Substitutions in a minibinder against a fish-egg lectin-like protein

The binder covered a patch of strands and loops on a fish-egg lectin-like protein from jawed vertebrates (Gnathostomata). This surface combined aromatic and aliphatic side chains with glycine-containing loops and several arginines, and the 64-residue helical binder met it mainly with its fourth helix.

Target sequence: MSLRTVILLISCLLGTNLAMDCREVPGKLKQIDAGLGQVFGVNENDRVYTLYGGSWTQLPGALKHVTVGPSGVWGVNKNNQIYKLVGGGWVQVGGSMKQVDAGGHQFVVGVNMTNNVYCMGRYASVRYRGPGSPAPWNMLPGHLMYYSCGPNGCWGVNSAQDIYMRKWVTPAACEDNTDWQLISGKLAMIEVGTDGSVYGVDAVGDVYRRDGITAANPAGIDWIYESPCTKSKHVSYDAGHLWVITKDNRILDCVV

Starting binder: MDDDEEEVDRVLNHEELGGMTTAERRAKLEELLANAEKYSPHAVQAARFLLEQALEELEIEAAE

Folding the sequences together gives this model.
Amino acid sequence: MSLRTVILLISCLLGTNLAMDCREVPGKLKQIDAGLGQVFGVNENDRVYTLYGGSWTQLPGALKHVTVGPSGVWGVNKNNQIYKLVGGGWVQVGGSMKQVDAGGHQFVVGVNMTNNVYCMGRYASVRYRGPGSPAPWNMLPGHLMYYSCGPNGCWGVNSAQDIYMRKWVTPAACEDNTDWQLISGKLAMIEVGTDGSVYGVDAVGDVYRRDGITAANPAGIDWIYESPCTKSKHVSYDAGHLWVITKDNRILDCVV
Amino acid sequence: MDDDEEEVDRVLNHEELGGMTTAERRAKLEELLANAEKYSPHAVQAARFLLEQALEELEIEAAE
């Protein structure tokens, strides 16, 4: 056994077990989102699943990205059309986005195919029911590939994997205060949990948690390396569980 | 093959649900459960989840 193999095994047993306790959940997903005690995901064929009654329950429809939060369950399909779950079905919302996030304080954010950033305020996003409902997307300055919001602010990454954060974002005026703060490090995706916890995955598949987030310092102070003992491509945190999608679409439920 | 999706569509018509009151949606859930053996278990689980979500929507609206 090589020294490198021993070092990796020891790091996995000590580092991962001390920081995260992960177990593999049956099934395959390419993307997962957890919020408000619910878990949704999509597989490589864009089939939509939710964790219900202890197992994955397939829902109708096809989405490449699904999100759950205070404004409901939203998603986008392979044609960048936006949907919200309303009255037991997927109802189309105006606009076009490659990624949306419902984790904010009852507002929804998204990025479009040219990396323009948008938000829809609380009143419209919570109350959207169909074509008769207003669905105003408010454009923000800057360009992002992935954008996620929680109770303390919004975090995003751009095409160069630079990390940006906005403080003091409110549900009624999600487009106000357009000051982007550059945060050190590089990530390929970033997710804000319902409690304000921030996790991300870098381009090589390593998972990081933002440390030092407080009311006085919503941006926090450092990135802490977290290891589920495998390379990852997507994470989502809710209620003490970090949900991890591996590079080969396996699902890990990590208790943190 | 989308057998589960087609079965859920046969069990549950979401456009019909949109026009229902809380009592009507609850009655639909009871009817589904009473007739669950007519459908695949996967379709029943998906339809049940969707009906429960739809009931929560009306409770939130009523509270405002």

All structures and binding effects here were computed, and only experiments could confirm them. Each variant carried one substitution and was compared with the parent, meaning the best design up to that point.

1. The first variant changed binder Glu57 to Phe. The glutamate had rested against target Val86 and hydrogen-bonded to the backbone of Gly87. Our model estimated that the substitution greatly diminished binding. No reliable bound arrangement emerged, perhaps because a bulky ring with no polar tip suited this loop edge poorly.

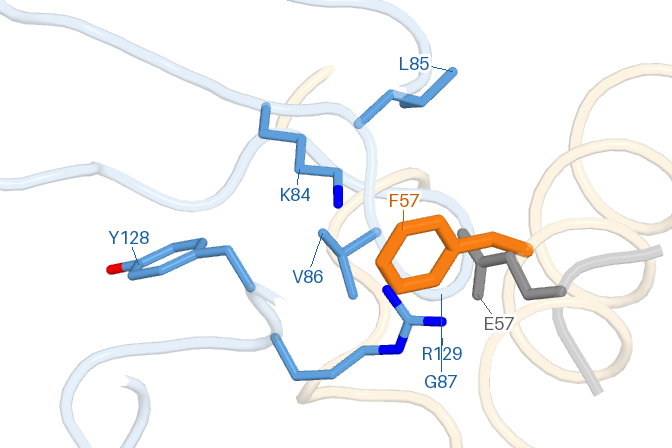
Glu57 to Phe, laid onto the parent's pose near target Val86, Gly87 and Arg129, with the old side chain gray, the new one orange and target residues blue. Dashes in these pictures mark polar contacts in a single prediction; a bond that most other predictions lack is treated as absent in the text.

2. Binder Glu56, which had no consistent contact with the target, was changed to Lys. Against the parent, this variant was predicted to bind tighter. The lysine hydrogen-bonded to target Gln38, so the gain may have come from putting an idle position to use. Lys56 was carried forward.

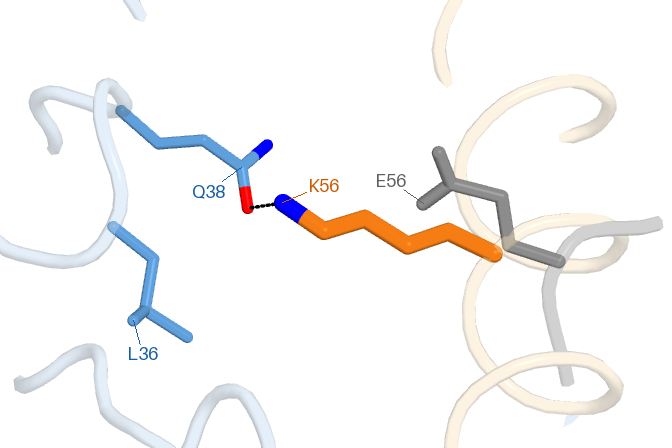
Glu56 to Lys, with target Leu36 and Gln38.

3. Binder Phe49 was changed to Asn. Its ring had nestled among target Phe40, Thr50, Tyr52 and Leu59. With Asn in place, the binder was expected to bind far worse. It could not be placed with confidence, probably because a small amide could not fill that largely hydrophobic site.

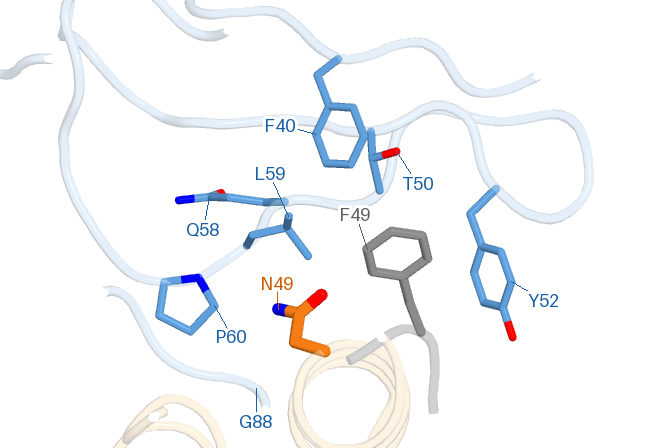
Phe49 to Asn, laid onto the parent's pose near target Phe40, Thr50, Tyr52 and Leu59.

4. Binder Glu5, in the first helix, was changed to Asp. It had formed a salt bridge with target Arg47, leaned on Pro60 and hydrogen-bonded to the Gly61 backbone. The prediction was a probable wash. The shorter acid kept the Arg47 and Pro60 contacts but lost the hydrogen bond, while binder His42 gained contact with target Gln58. Retaining the charge may have been enough, and Glu5 stayed.

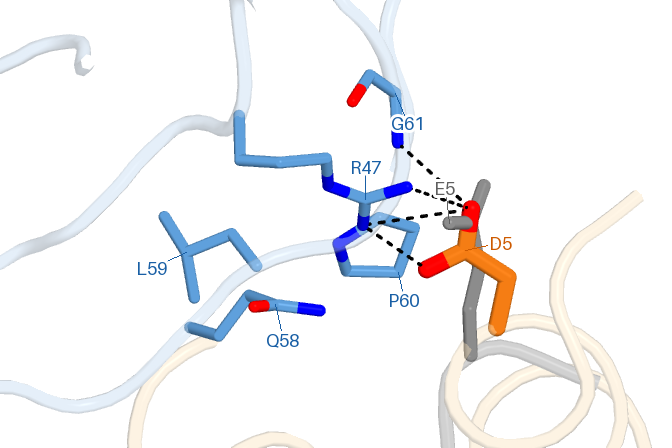
Glu5 to Asp, with target Arg47, Pro60 and Gly61.

5. Binder Ile60, which only grazed target Pro70 and Val126, was changed to Phe. The model estimated that this weakened binding. The ring brushed the same residues just as lightly, so the contacts did not explain the loss.

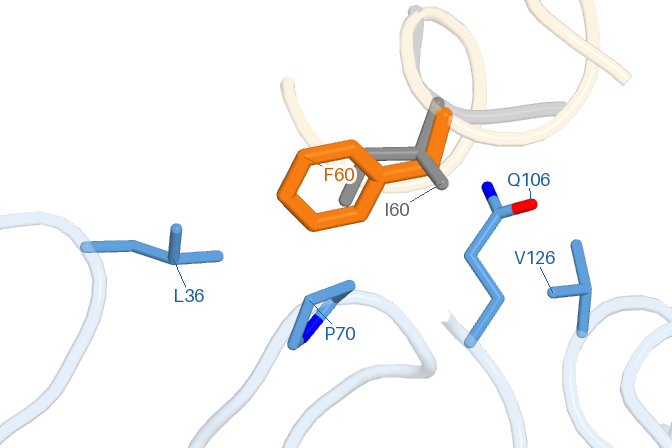
Ile60 to Phe, with target Pro70 and Val126.

6. Binder Glu61, a salt-bridge partner of target Arg129, was changed to Lys. Next to the parent, the variant was predicted to bind more weakly. The lysine put a positive charge close to that arginine, and repulsion was the likely cost, even though binder Glu57 took over the salt bridge.

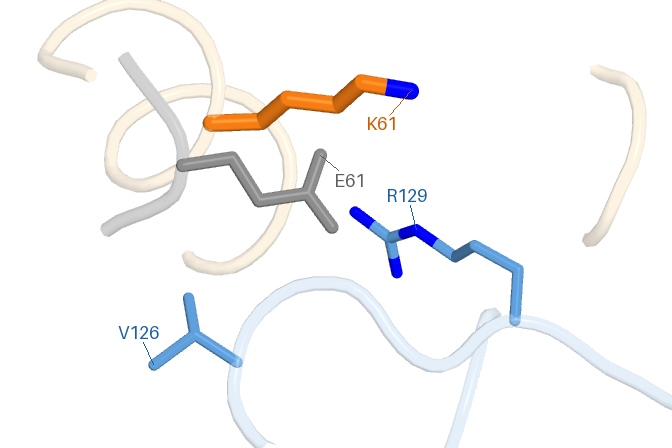
Glu61 to Lys, with target Val126 and Arg129.

7. Binder Ala46, in marginal contact with target Thr57 and Gln58, was changed to Ile. With this substitution, binding was expected to stay about the same. The isoleucine only skimmed those residues and Pro60. Binder Gln45 gained a hydrogen bond to target Thr57, and binder Lys56 packed against target Gln38. However, binder Leu50 lost touch with target Leu59 and Leu85, as did binder Ala54 with target Gly87. Gains and losses apparently cancelled, and Ala46 stayed.

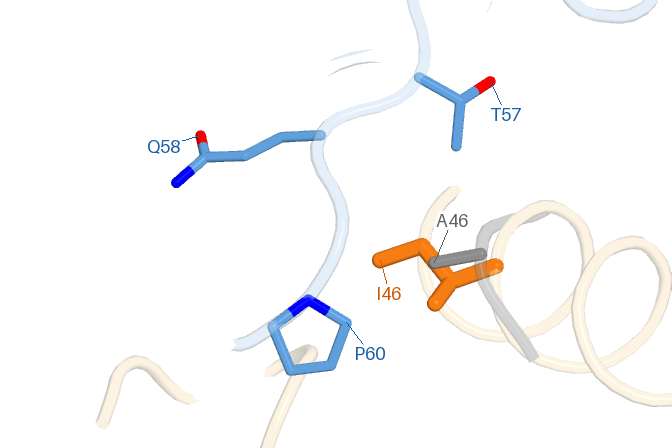
Ala46 to Ile, with target Thr57, Gln58 and Pro60.

8. Binder Phe49, seated against target Phe40, Thr50, Tyr52 and Leu59, was changed to Ser. The computed result was a severe impairment. No dependable complex was found, and serine, like asparagine, presumably offered too little nonpolar surface to replace the ring.

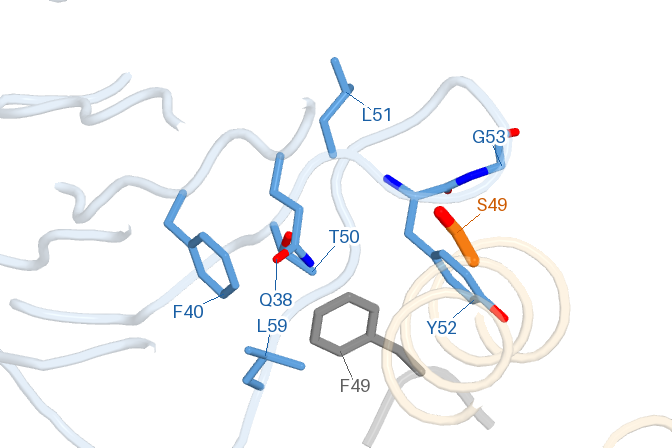
Phe49 to Ser, laid onto the parent's pose near target Phe40, Thr50, Tyr52 and Leu59.

9. Binder Phe49, with the same aromatic and aliphatic neighbors, was changed to Lys. Our model estimated a steep drop in binding, again without a trustworthy pose. Length was evidently no substitute for a flat hydrophobic face, and burying a charge there would probably be costly.

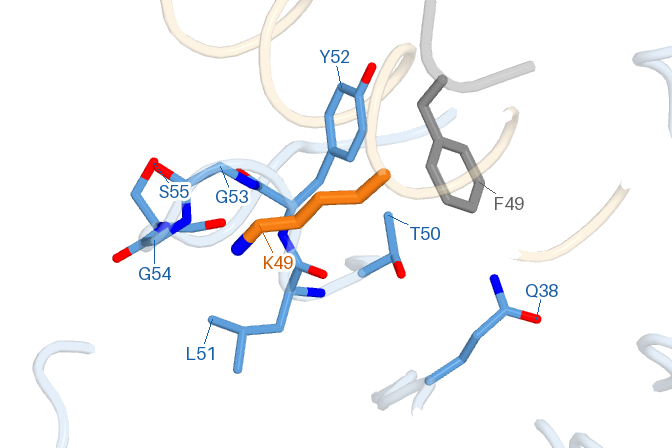
Phe49 to Lys, laid onto the parent's pose near target Gln38, Thr50 and Tyr52.

10. Binder Glu57, which lay against target Val86 and bonded to the Gly87 backbone, was changed to Ala. The variant was predicted to bind far more weakly than the parent. Alanine made no lasting contact with the target and was probably too short to reach the loop.

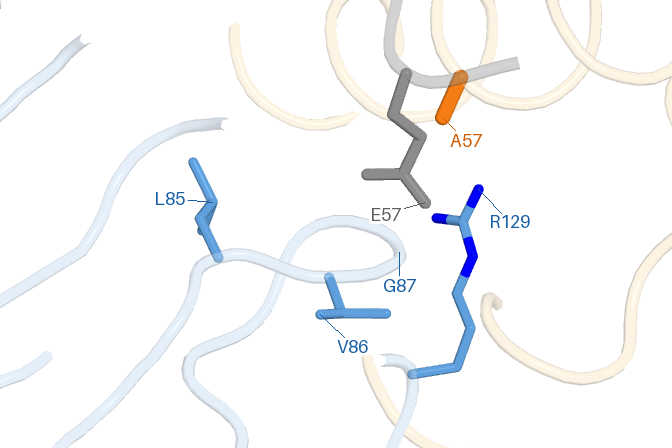
Glu57 to Ala, with target Leu85, Val86 and Gly87.

11. Binder Glu57 was next changed to Met, replacing the carboxylate that had met the target's Gly87 backbone beside Val86. With Met there, the binder was expected to bind much worse. The methionine lay against target Gly72 instead, while binder Gln45 hydrogen-bonded to target Thr57 and binder Glu61 touched target Arg127. Reach without a polar end seemed insufficient to hold the side chain at Val86.

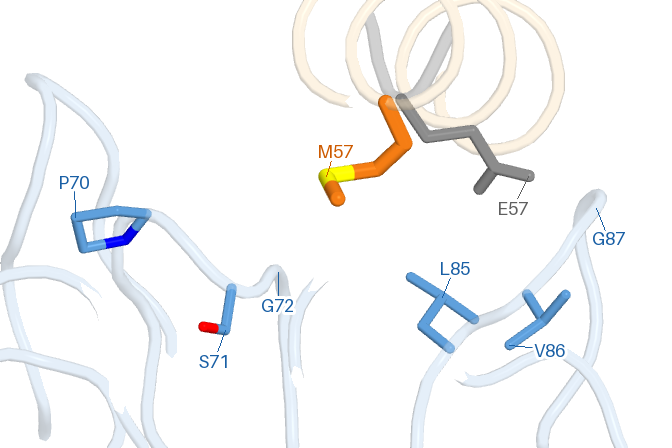
Glu57 to Met, with target Gly72, Val86 and Gly87.

12. Binder Ala54, which sat against target Gly87, was changed to Arg. The predicted effect was a large impairment. The binder shifted on the target, and the arginine found no stable partner. The close approach to the glycine probably left no room for a long side chain.

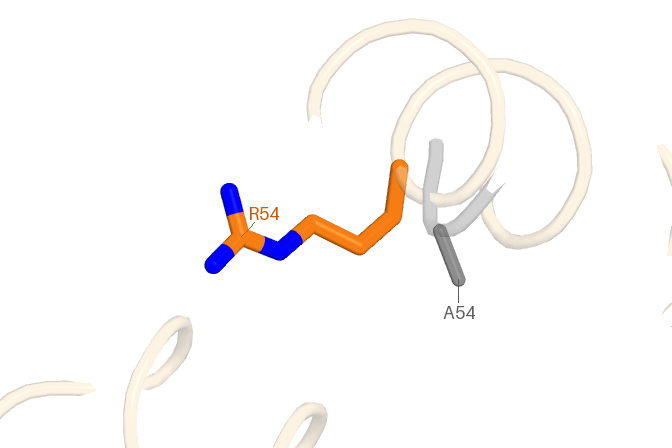
Ala54 to Arg, with the old binder laid onto the new pose and no target residue close enough to draw.

13. Binder Glu57, the neighbor of target Val86 and Gly87, was changed to Ile. The model estimated that this sharply reduced binding, and the binder's placement was uncertain. A branched, nonpolar side chain appeared no better suited here than the other hydrophobic replacements.

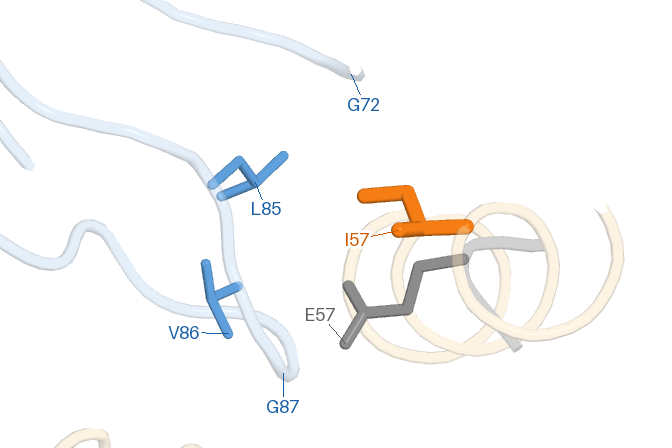
Glu57 to Ile, with target Gly72, Val86 and Gly87.

14. Binder Glu57 was changed to Gln, putting an amide in place of the acid that had contacted target Val86 and Gly87. Relative to the parent, the variant was predicted to bind tighter. Glutamine kept the Val86 contact but not the Gly87 hydrogen bond, and binder Glu5 gained a backbone hydrogen bond with target Gln58. Taken together, the variants suggested that this position needed glutamate's shape and a polar tip, but neither its charge nor that particular bond. Gln57 was carried forward.

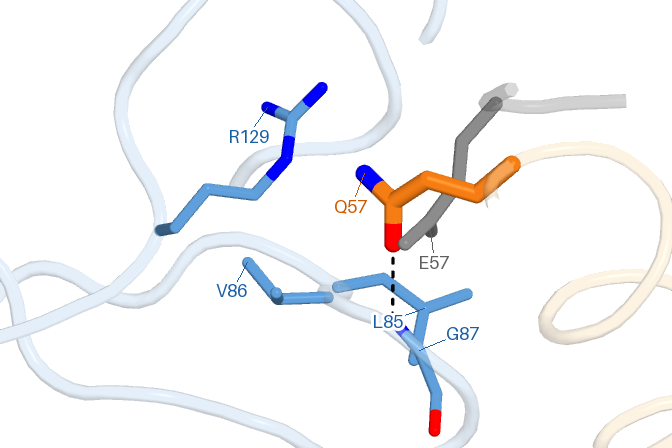
Glu57 to Gln, with target Val86, Gly87 and Arg129.

15. Binder Leu29, in the third helix and only just reaching target Gly88, was changed to Phe. With Phe in place, the binder was expected to bind better. The ring now packed against Gly88, plausibly because a glycine leaves its backbone open to a flat side chain. Phe29 was carried forward.

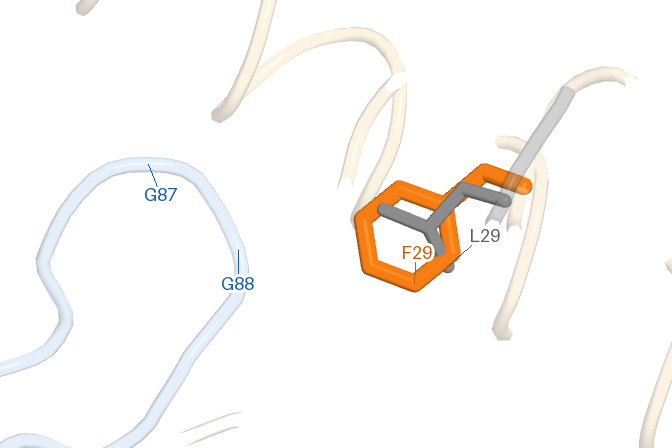
Leu29 to Phe, with target Gly87 and Gly88.

16. Binder Asp4, a loop residue in faint contact with target Gln58, was changed to Ala. The prediction showed essentially no difference. Alanine touched Gln58 just as faintly, suggesting that this side chain contributed little, and Asp4 stayed.

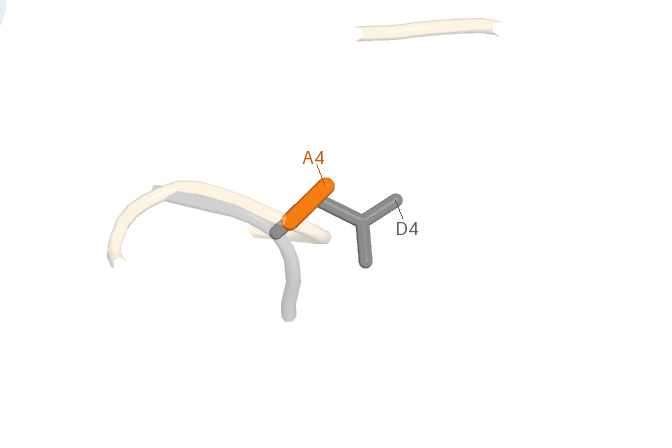
Asp4 to Ala, with no target residue close enough to draw.

The best design overall came from variant 15 and combined Glu56 to Lys, Glu57 to Gln and Leu29 to Phe. It was predicted to bind far better than the starting binder, with a confidently modelled interface.

Final binder: MDDDEEEVDRVLNHEELGGMTTAERRAKFEELLANAEKYSPHAVQAARFLLEQALKQLEIEAAE

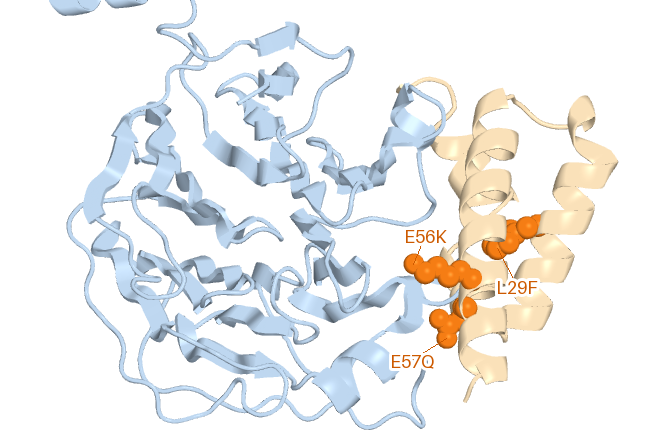
The final complex, with the target pale blue, the binder pale orange and the side chains that differ from the start as orange spheres.

For this target, the predictions favored an aromatic anchor at binder position 49, against target Phe40, Thr50, Tyr52 and Leu59, with binder Leu50 packed alongside on target Pro60 and Gly88. Along the target's Val86 to Gly88 stretch, they favored glutamine at binder position 57, a small residue at 54 and a ring at 29. Lysine was preferred to glutamate at 56, although its bond to target Gln38 did not persist in the final model.

Acidic binder residues suited the target's arginines: in the final model, Glu5 and Asp9 paired with Arg47, and Glu64 with Arg127 and Arg129. The predictions argued against small polar or charged residues at binder position 49, nonpolar residues at 57, arginine at 54, phenylalanine at 60 and a positive charge at 61.